The binder covered a mostly helical face of a VapC family toxin from a Thermococcus type II toxin-antitoxin system, where hydrophobic side chains lay among loops and acidic residues. All structures and binding outcomes here were computed, and none was measured in an assay.

Target sequence: MIVVDASVFVDLFFEYDESRTRLAERFFEKVNGVPIFEPELFKIELVSQLVRRMKKDEAILTAESTFKVINFVETGELFELAFLIALETGCKAADSFYIATAKVTDSILVSNDKFQVKSARDFGISAFYLLKGEKVIDDITKLLGGEGMSGMGS

Starting binder, a 70-residue minibinder: DEVRRKARFLVRIFKLMFSQKLGQGGSDEEIEDAAKQFRKLFKAFPKNNPDITFALFLEVLAEEDEEDDD

The predicted pose of the binder on its target:
Amino acid sequence: MIVVDASVFVDLFFEYDESRTRLAERFFEKVNGVPIFEPELFKIELVSQLVRRMKKDEAILTAESTFKVINFVETGELFELAFLIALETGCKAADSFYIATAKVTDSILVSNDKFQVKSARDFGISAFYLLKGEKVIDDITKLLGGEGMSGMGS
Amino acid sequence: DEVRRKARFLVRIFKLMFSQKLGQGGSDEEIEDAAKQFRKLFKAFPKNNPDITFALFLEVLAEEDEEDDD
């Protein structure tokens, strides 16, 4: 399974940086069918970015469409672990919820934020900085395939 | 241009929604639910962006399928 930072979805949706959008496209193509988990905080982060760039009715529908492909973990199930992660790593509050989600779902974490990735690794999570390049996508798919993720459709 | 950029956005979210369901072997009900949600999204964009048509969406979708060749 995977946890994906909201910024990767923003890169997928908006082309203000073509190289970032292409990396996001390749990433989602290569992890096609892998279950995505997110903290509930993701909903707020995504919609706040969408309304900056489109009409509210478009933003709501885009957000709802994105949520259809995501499995959300309730904030109450994450809060105590997120507090511990923040204490152990000094990461931002939002980062602690993404890392906590990865821990409780036994997922890797994929992010465009170097410090979130470092904090996740310091806490023992397999985390990947997507903006490092397409080779990172290869590393991610090898790890997911090696853990038998390709067999989940049966 | 900006119109094509928005059409590409719709193609990318379409692919995201359906590749997850198809890649996981989604049930007919799950695929139908995703289709209903995408139709809602697609109808909202022409209302606010009249130059975005279904024909343009299909054209951009075909271009995305050719990107590995070109």

The binder's first helix lay across target F9, L12, F13, F28 and V69, while its second ran along target E58, L61, T62 and S65. Each variant was built from, and compared with, the best design so far, called the reference.

## Variant 1: M17F+S19F

In the binder's first helix, M17 rested on target S65, and S19 only grazed target N32 and G33. The binder with M17F+S19F was predicted to bind about as avidly as the reference. F17 added target V69, and F19 met target E29 and N32, but the extra contact brought no evident benefit. Neither change was kept.

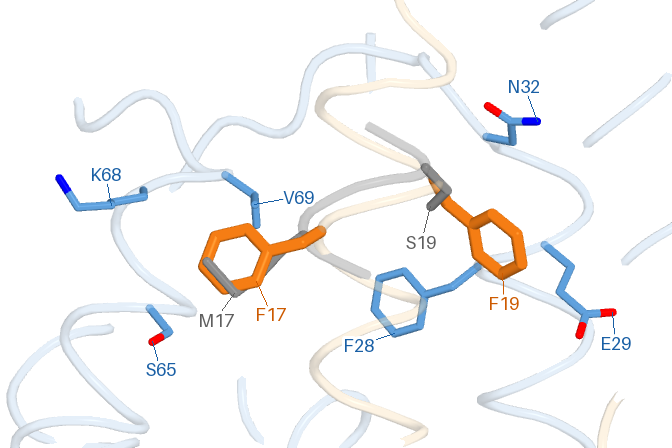
M17F+S19F near target E29, N32, S65 and V69, with old side chains gray, new ones orange and target residues blue. Dashes in these pictures mark polar contacts in a single prediction; the discussion ignores those that don't recur across predictions.

## Variant 2: G23R

Binder G23, further along that helix, hardly reached target N32 and G33. The G23R variant's modelled grip was no tighter or looser than before. Arginine lay against both loop residues without forming a salt bridge, while binder L41 lost target T62. The reference stood.

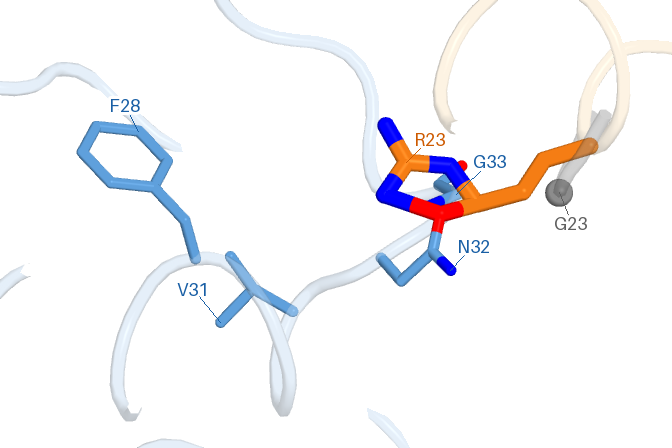
G23R beside target F28, V31, N32 and G33.

## Variant 3: S19I+F45L

Binder S19 skimmed the same loop, and F45, in the second helix, leaned on target E58. Together, S19I+F45L made little difference to predicted complex formation. I19 touched target N32 and L45 still met E58, although binder L41 again lost target T62. An aromatic ring seemed dispensable at position 45. The pair was set aside.

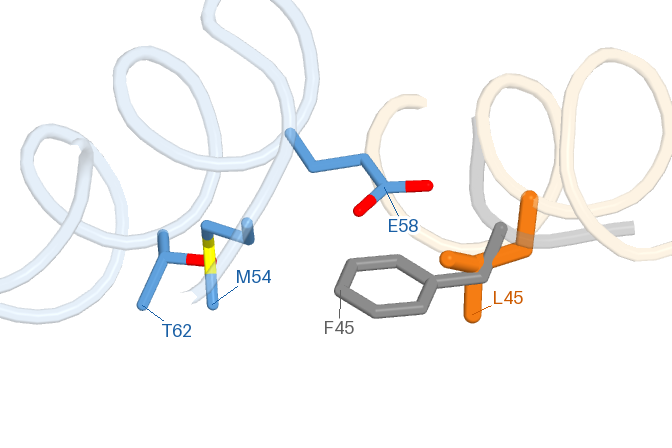
F45L with target M54, E58 and T62.

## Variant 4: Q24L

Binder Q24, in the first helix, contacted target G33. Q24L was computed to be binding-neutral and was not adopted. Leucine kept G33 and added target P35, but this peripheral site may have been too exposed to reward a hydrophobic side chain.

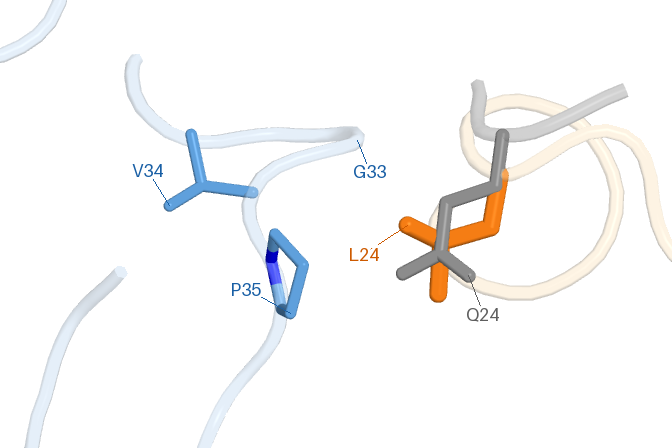
Q24L next to target G33, V34 and P35.

## Variant 5: L41R+F45L

In the binder's second helix, L41 sat against target L61 and T62, and F45 against target E58. The binder with L41R+F45L was expected to bind less avidly than the reference and was dropped. It could not be placed reliably on the target. Since F45L had been tolerated alongside S19I, suspicion fell on the long, charged arginine, although it was never tested alone.

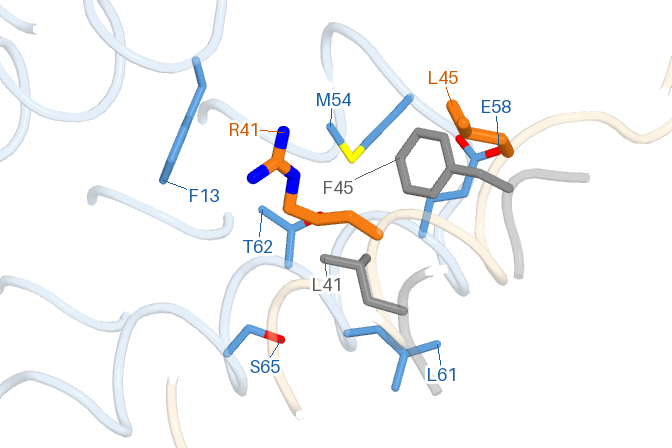
L41R+F45L laid onto the earlier design's pose, near target E58, L61 and T62.

## Variant 6: R8Y+I13R

Binder R8 formed a salt bridge with target E15, and I13, also in the first helix, nestled against target F13, T62 and S65. The R8Y+I13R variant's predicted grip was looser than before, with no trustworthy bound structure. Removing an ion pair or burying a new charge could each have been responsible. Both changes were discarded.

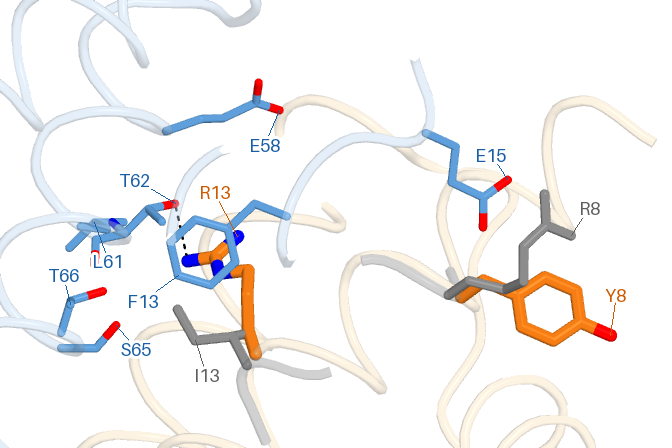
R8Y+I13R with target F13, E15, T62 and S65.

## Variant 7: A44V

Binder A44, in the second helix, fell just short of firm contact with target E58 and L61. The predicted consequence of A44V for complex formation was a gain. Valine fitted against target D57, E58 and L61, its added methyl groups probably filling space that alanine had left empty. This variant became the reference.

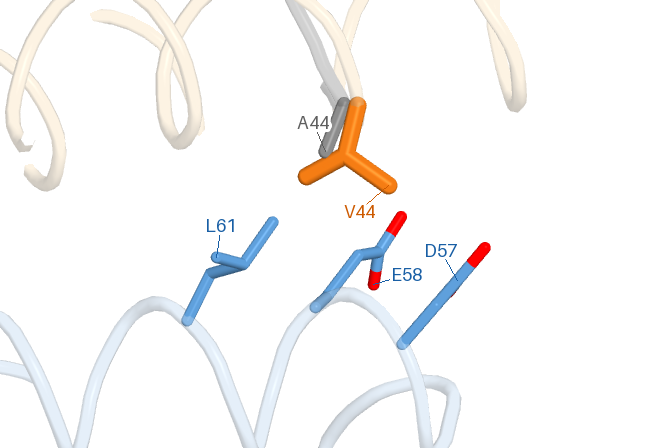
A44V against target D57, E58 and L61.

## Variant 8: L56K+D68A

In the binder's third helix, L56 had no lasting target contact, and D68 lay near the like charge of target E29. L56K+D68A was modelled as binding-neutral. Neither new residue engaged the target. Elsewhere, binder K6 gained a salt bridge with target E58, and binder I13 lost target S65. The repulsion that was removed may have been mild, and the reference stayed.

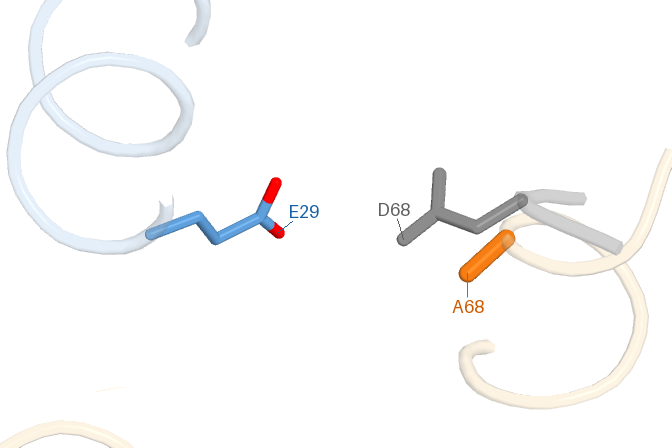
D68A and target E29.

## Variant 9: I13V

Binder I13 bridged target F13, T62 and S65. The binder with I13V was expected to bind about as avidly as the reference. The shorter valine retained only target F13, suggesting that the contacts with T62 and S65 contributed little. Isoleucine was retained.

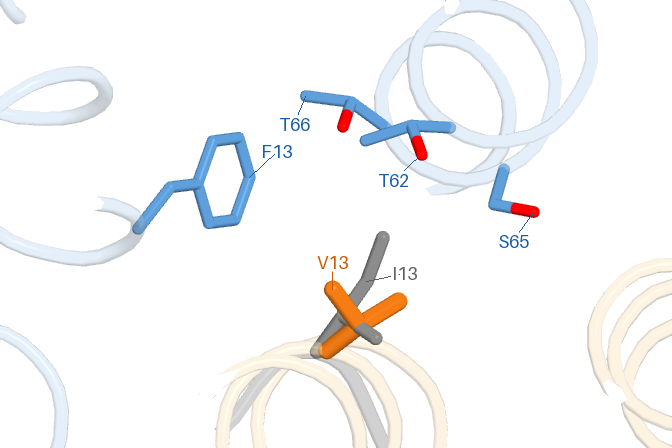
I13V with target F13, T62, S65 and T66.

## Variant 10: F9R

The binder's F9, in the first helix, lay among target F13, M54 and T62. The F9R variant's computed grip was looser than before. Arginine touched target F13 and F14 and hydrogen-bonded to the F13 backbone, but gave up M54 and T62. Binder I13 also lost target S65, and binder M17 lost target V69. A polar bond apparently could not replace the ring's hydrophobic fit, so phenylalanine stayed.

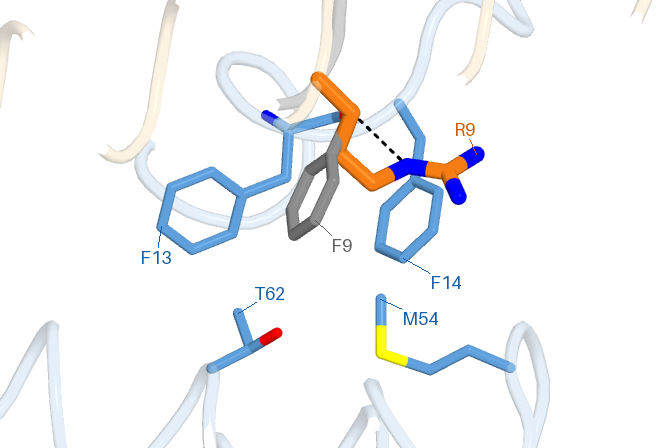
F9R among target F13, F14, M54 and T62.

## Variant 11: I13F+N48D

Binder I13 contacted target F13, T62 and S65, while N48, in the second helix, touched target K55 and hydrogen-bonded to target D57 and E58. For complex formation, I13F+N48D meant a large predicted loss, and no dependable binding arrangement emerged. Phenylalanine may have been too bulky, and aspartate would have faced two acids without asparagine's donor group. The effects could not be separated, and neither change survived.

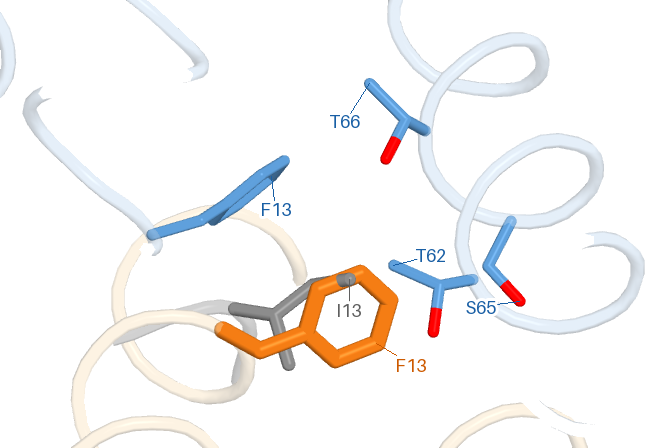
I13F near target F13, T62, S65 and T66.

## Variant 12: K6A+Q37Y

Binder K6, in the first helix, brushed target E58. Q37, in the second, touched target K68 and hydrogen-bonded to target S65 and the L61 backbone. K6A+Q37Y was a predicted loss for binding and was rejected. Its position on the target was uncertain. Tyrosine probably could not reproduce glutamine's bonds, though losing a positive charge near E58 may also have mattered.

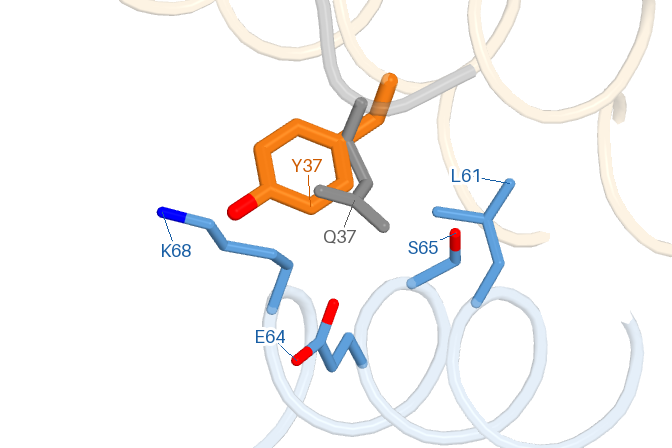
Q37Y with target L61, E64, S65 and K68.

## Variant 13: Q20R+P46S

Binder Q20, in the first helix, touched target V69 and hydrogen-bonded to the target G33 backbone. P46, in the second, made no steady contact. The binder with Q20R+P46S was predicted to bind far more avidly than the reference.

R20 hydrogen-bonded to the backbone of target V31 and V34 and lay against target N32, I36 and V69. Arginine's reach and multiple donors suit exposed backbone carbonyls, a plausible explanation. S46 stayed clear of the target, but replacing proline may have steadied the helix, so neither change could claim sole credit. Both entered the new reference.

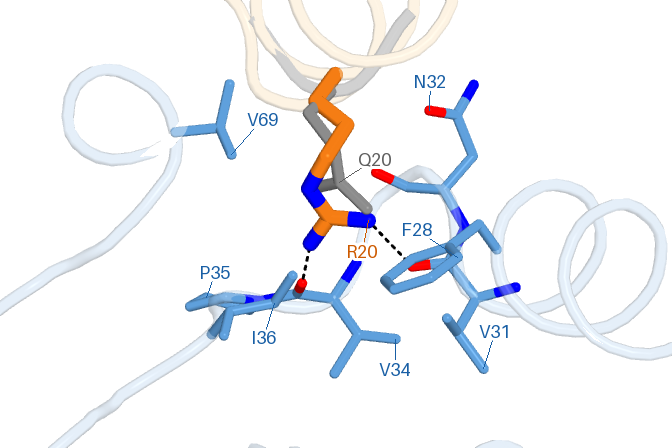
Q20R with target V31, N32, V34, I36 and V69.

## Variant 14: M17L

Binder M17 rested against target S65. The M17L variant's expected grip was essentially unchanged. Leucine made the same contact, and hydrogen bonds appeared from binder Q37 to the target L61 backbone and from binder N49 to target E58. As in variant 1, position 17 seemed tolerant of another hydrophobic residue. Methionine remained.

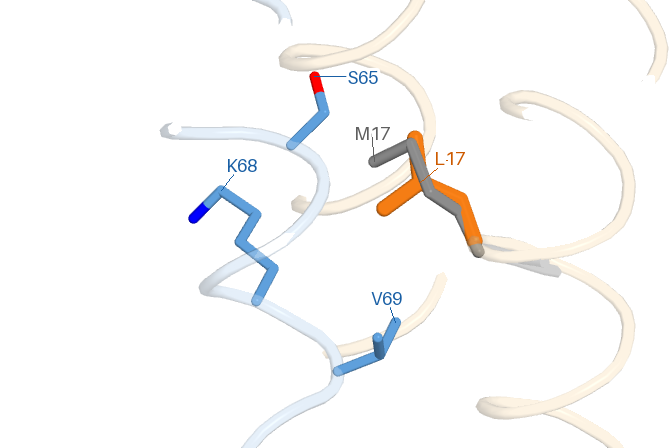
M17L beside target S65, K68 and V69.

## Variant 15: L41Y

Binder L41 covered target L61 and T62. The computed consequence of L41Y for complex formation was a large loss. Tyrosine kept both contacts and hydrogen-bonded to T62, and binder N49 bonded to target E58. However, binder L16 lost target L12, binder Q24 lost target G33, and binder Q37 lost its bond to target S65. The larger ring probably shifted the binder out of its fit, and leucine was kept.

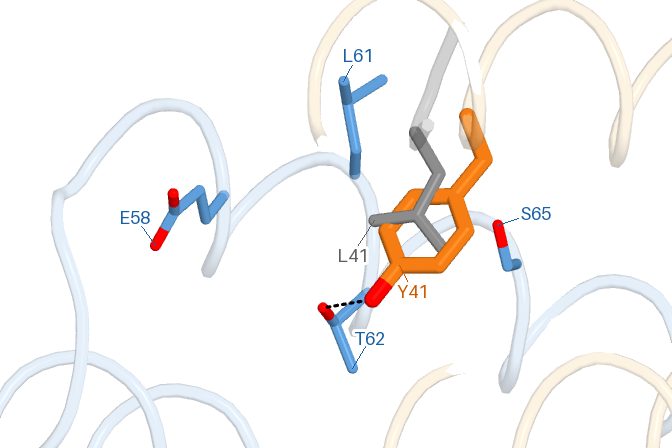
L41Y with target E58, L61, T62 and S65.

## Variant 16: L16K+L41F

Binder L16, in the first helix, sat in the hydrophobic cluster of target F9, L12, F13, F28 and V69, and binder L41 met target L61 and T62. L16K+L41F was a large predicted loss for binding, leaving no credible model of the complex. Burying lysine in that cluster would be costly, and phenylalanine may have crowded position 41 as tyrosine seemed to. Neither was carried forward.

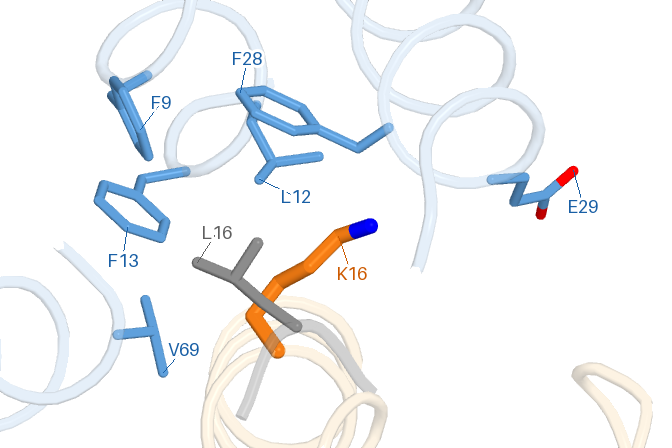
L16K among target F9, L12, F13, F28 and V69.

## Variant 17: K21I

Binder K21, in the first helix, hydrogen-bonded to the backbone of target K68. The binder with K21I was expected to bind more avidly than the reference. Isoleucine gave up that bond and settled on target V69, while binder K40 lost target L61. Hydrophobic contact was probably worth more than an exposed hydrogen bond beside another lysine. This variant became the reference.

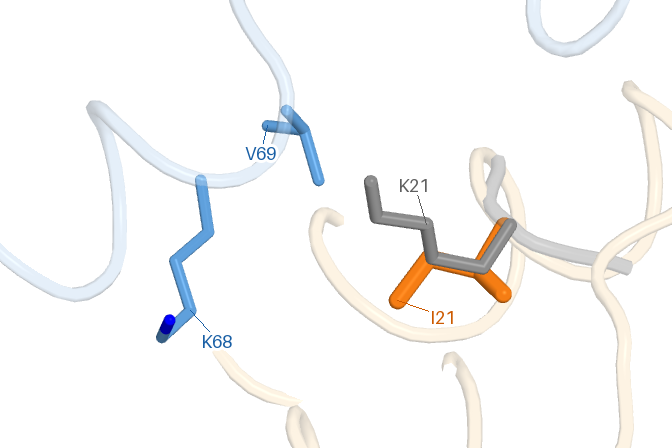
K21I next to target K68 and V69.

## Variant 18: D28P

Binder D28, in the second helix, had no stable contact with the target. The D28P variant's predicted grip was about the same as before. Proline also stayed away from the interface, and was perhaps tolerated because it lay near the start of the helix. It was not adopted.

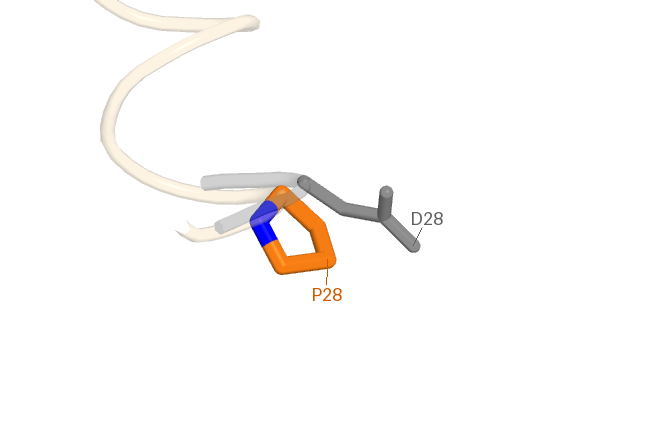
D28P, with no target residue close enough to be drawn.

## The resulting design

The best design overall was variant 17, carrying Q20R+K21I+A44V+P46S. It was predicted to bind far better than the starting binder, with a confidently modelled interface.

Final binder: DEVRRKARFLVRIFKLMFSRILGQGGSDEEIEDAAKQFRKLFKVFSKNNPDITFALFLEVLAEEDEEDDD

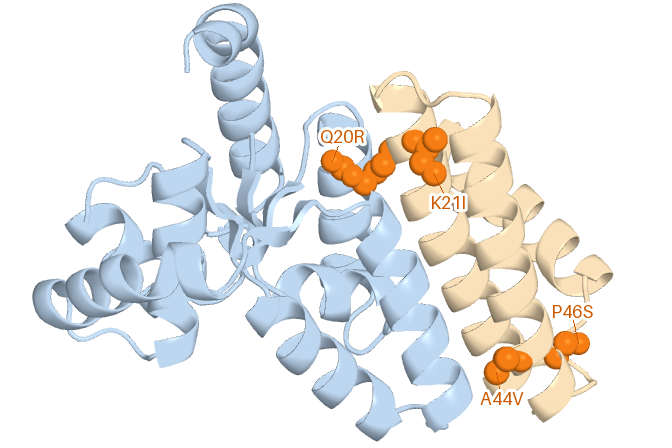
The whole final complex, with the target pale blue, the binder pale orange and side chains that differ from the start as orange spheres.

The predictions favored a hydrophobic center with closely fitting side chains: on the binder, phenylalanine at 9 against target F13 and M54, leucine at 16 in the aromatic cluster, isoleucine or valine at 13, and leucine at 41 against target L61 and T62. They rewarded branched hydrophobic residues at its margins, namely valine at 44 beside target L61 and isoleucine at 21 on target V69.

Around that center, the favored design used polar groups with specific partners. Binder R20, introduced together with S46, bonded to the backbone of target V31 and V34. Binder R8 and R12 paired with target E15, Q37 bonded to target S65, and N48 to target D57 and E58, although none of these positions was changed alone.

The predictions argued against arginine at binder position 9 and tyrosine at 41. Less directly, since the changes came in pairs, they discouraged charges at 13, 16 and 41, rings at 13 and 37, and an acid at 48. Added bulk at 17, 19 and 23, or leucine at 24, brought more contact without improving predicted binding.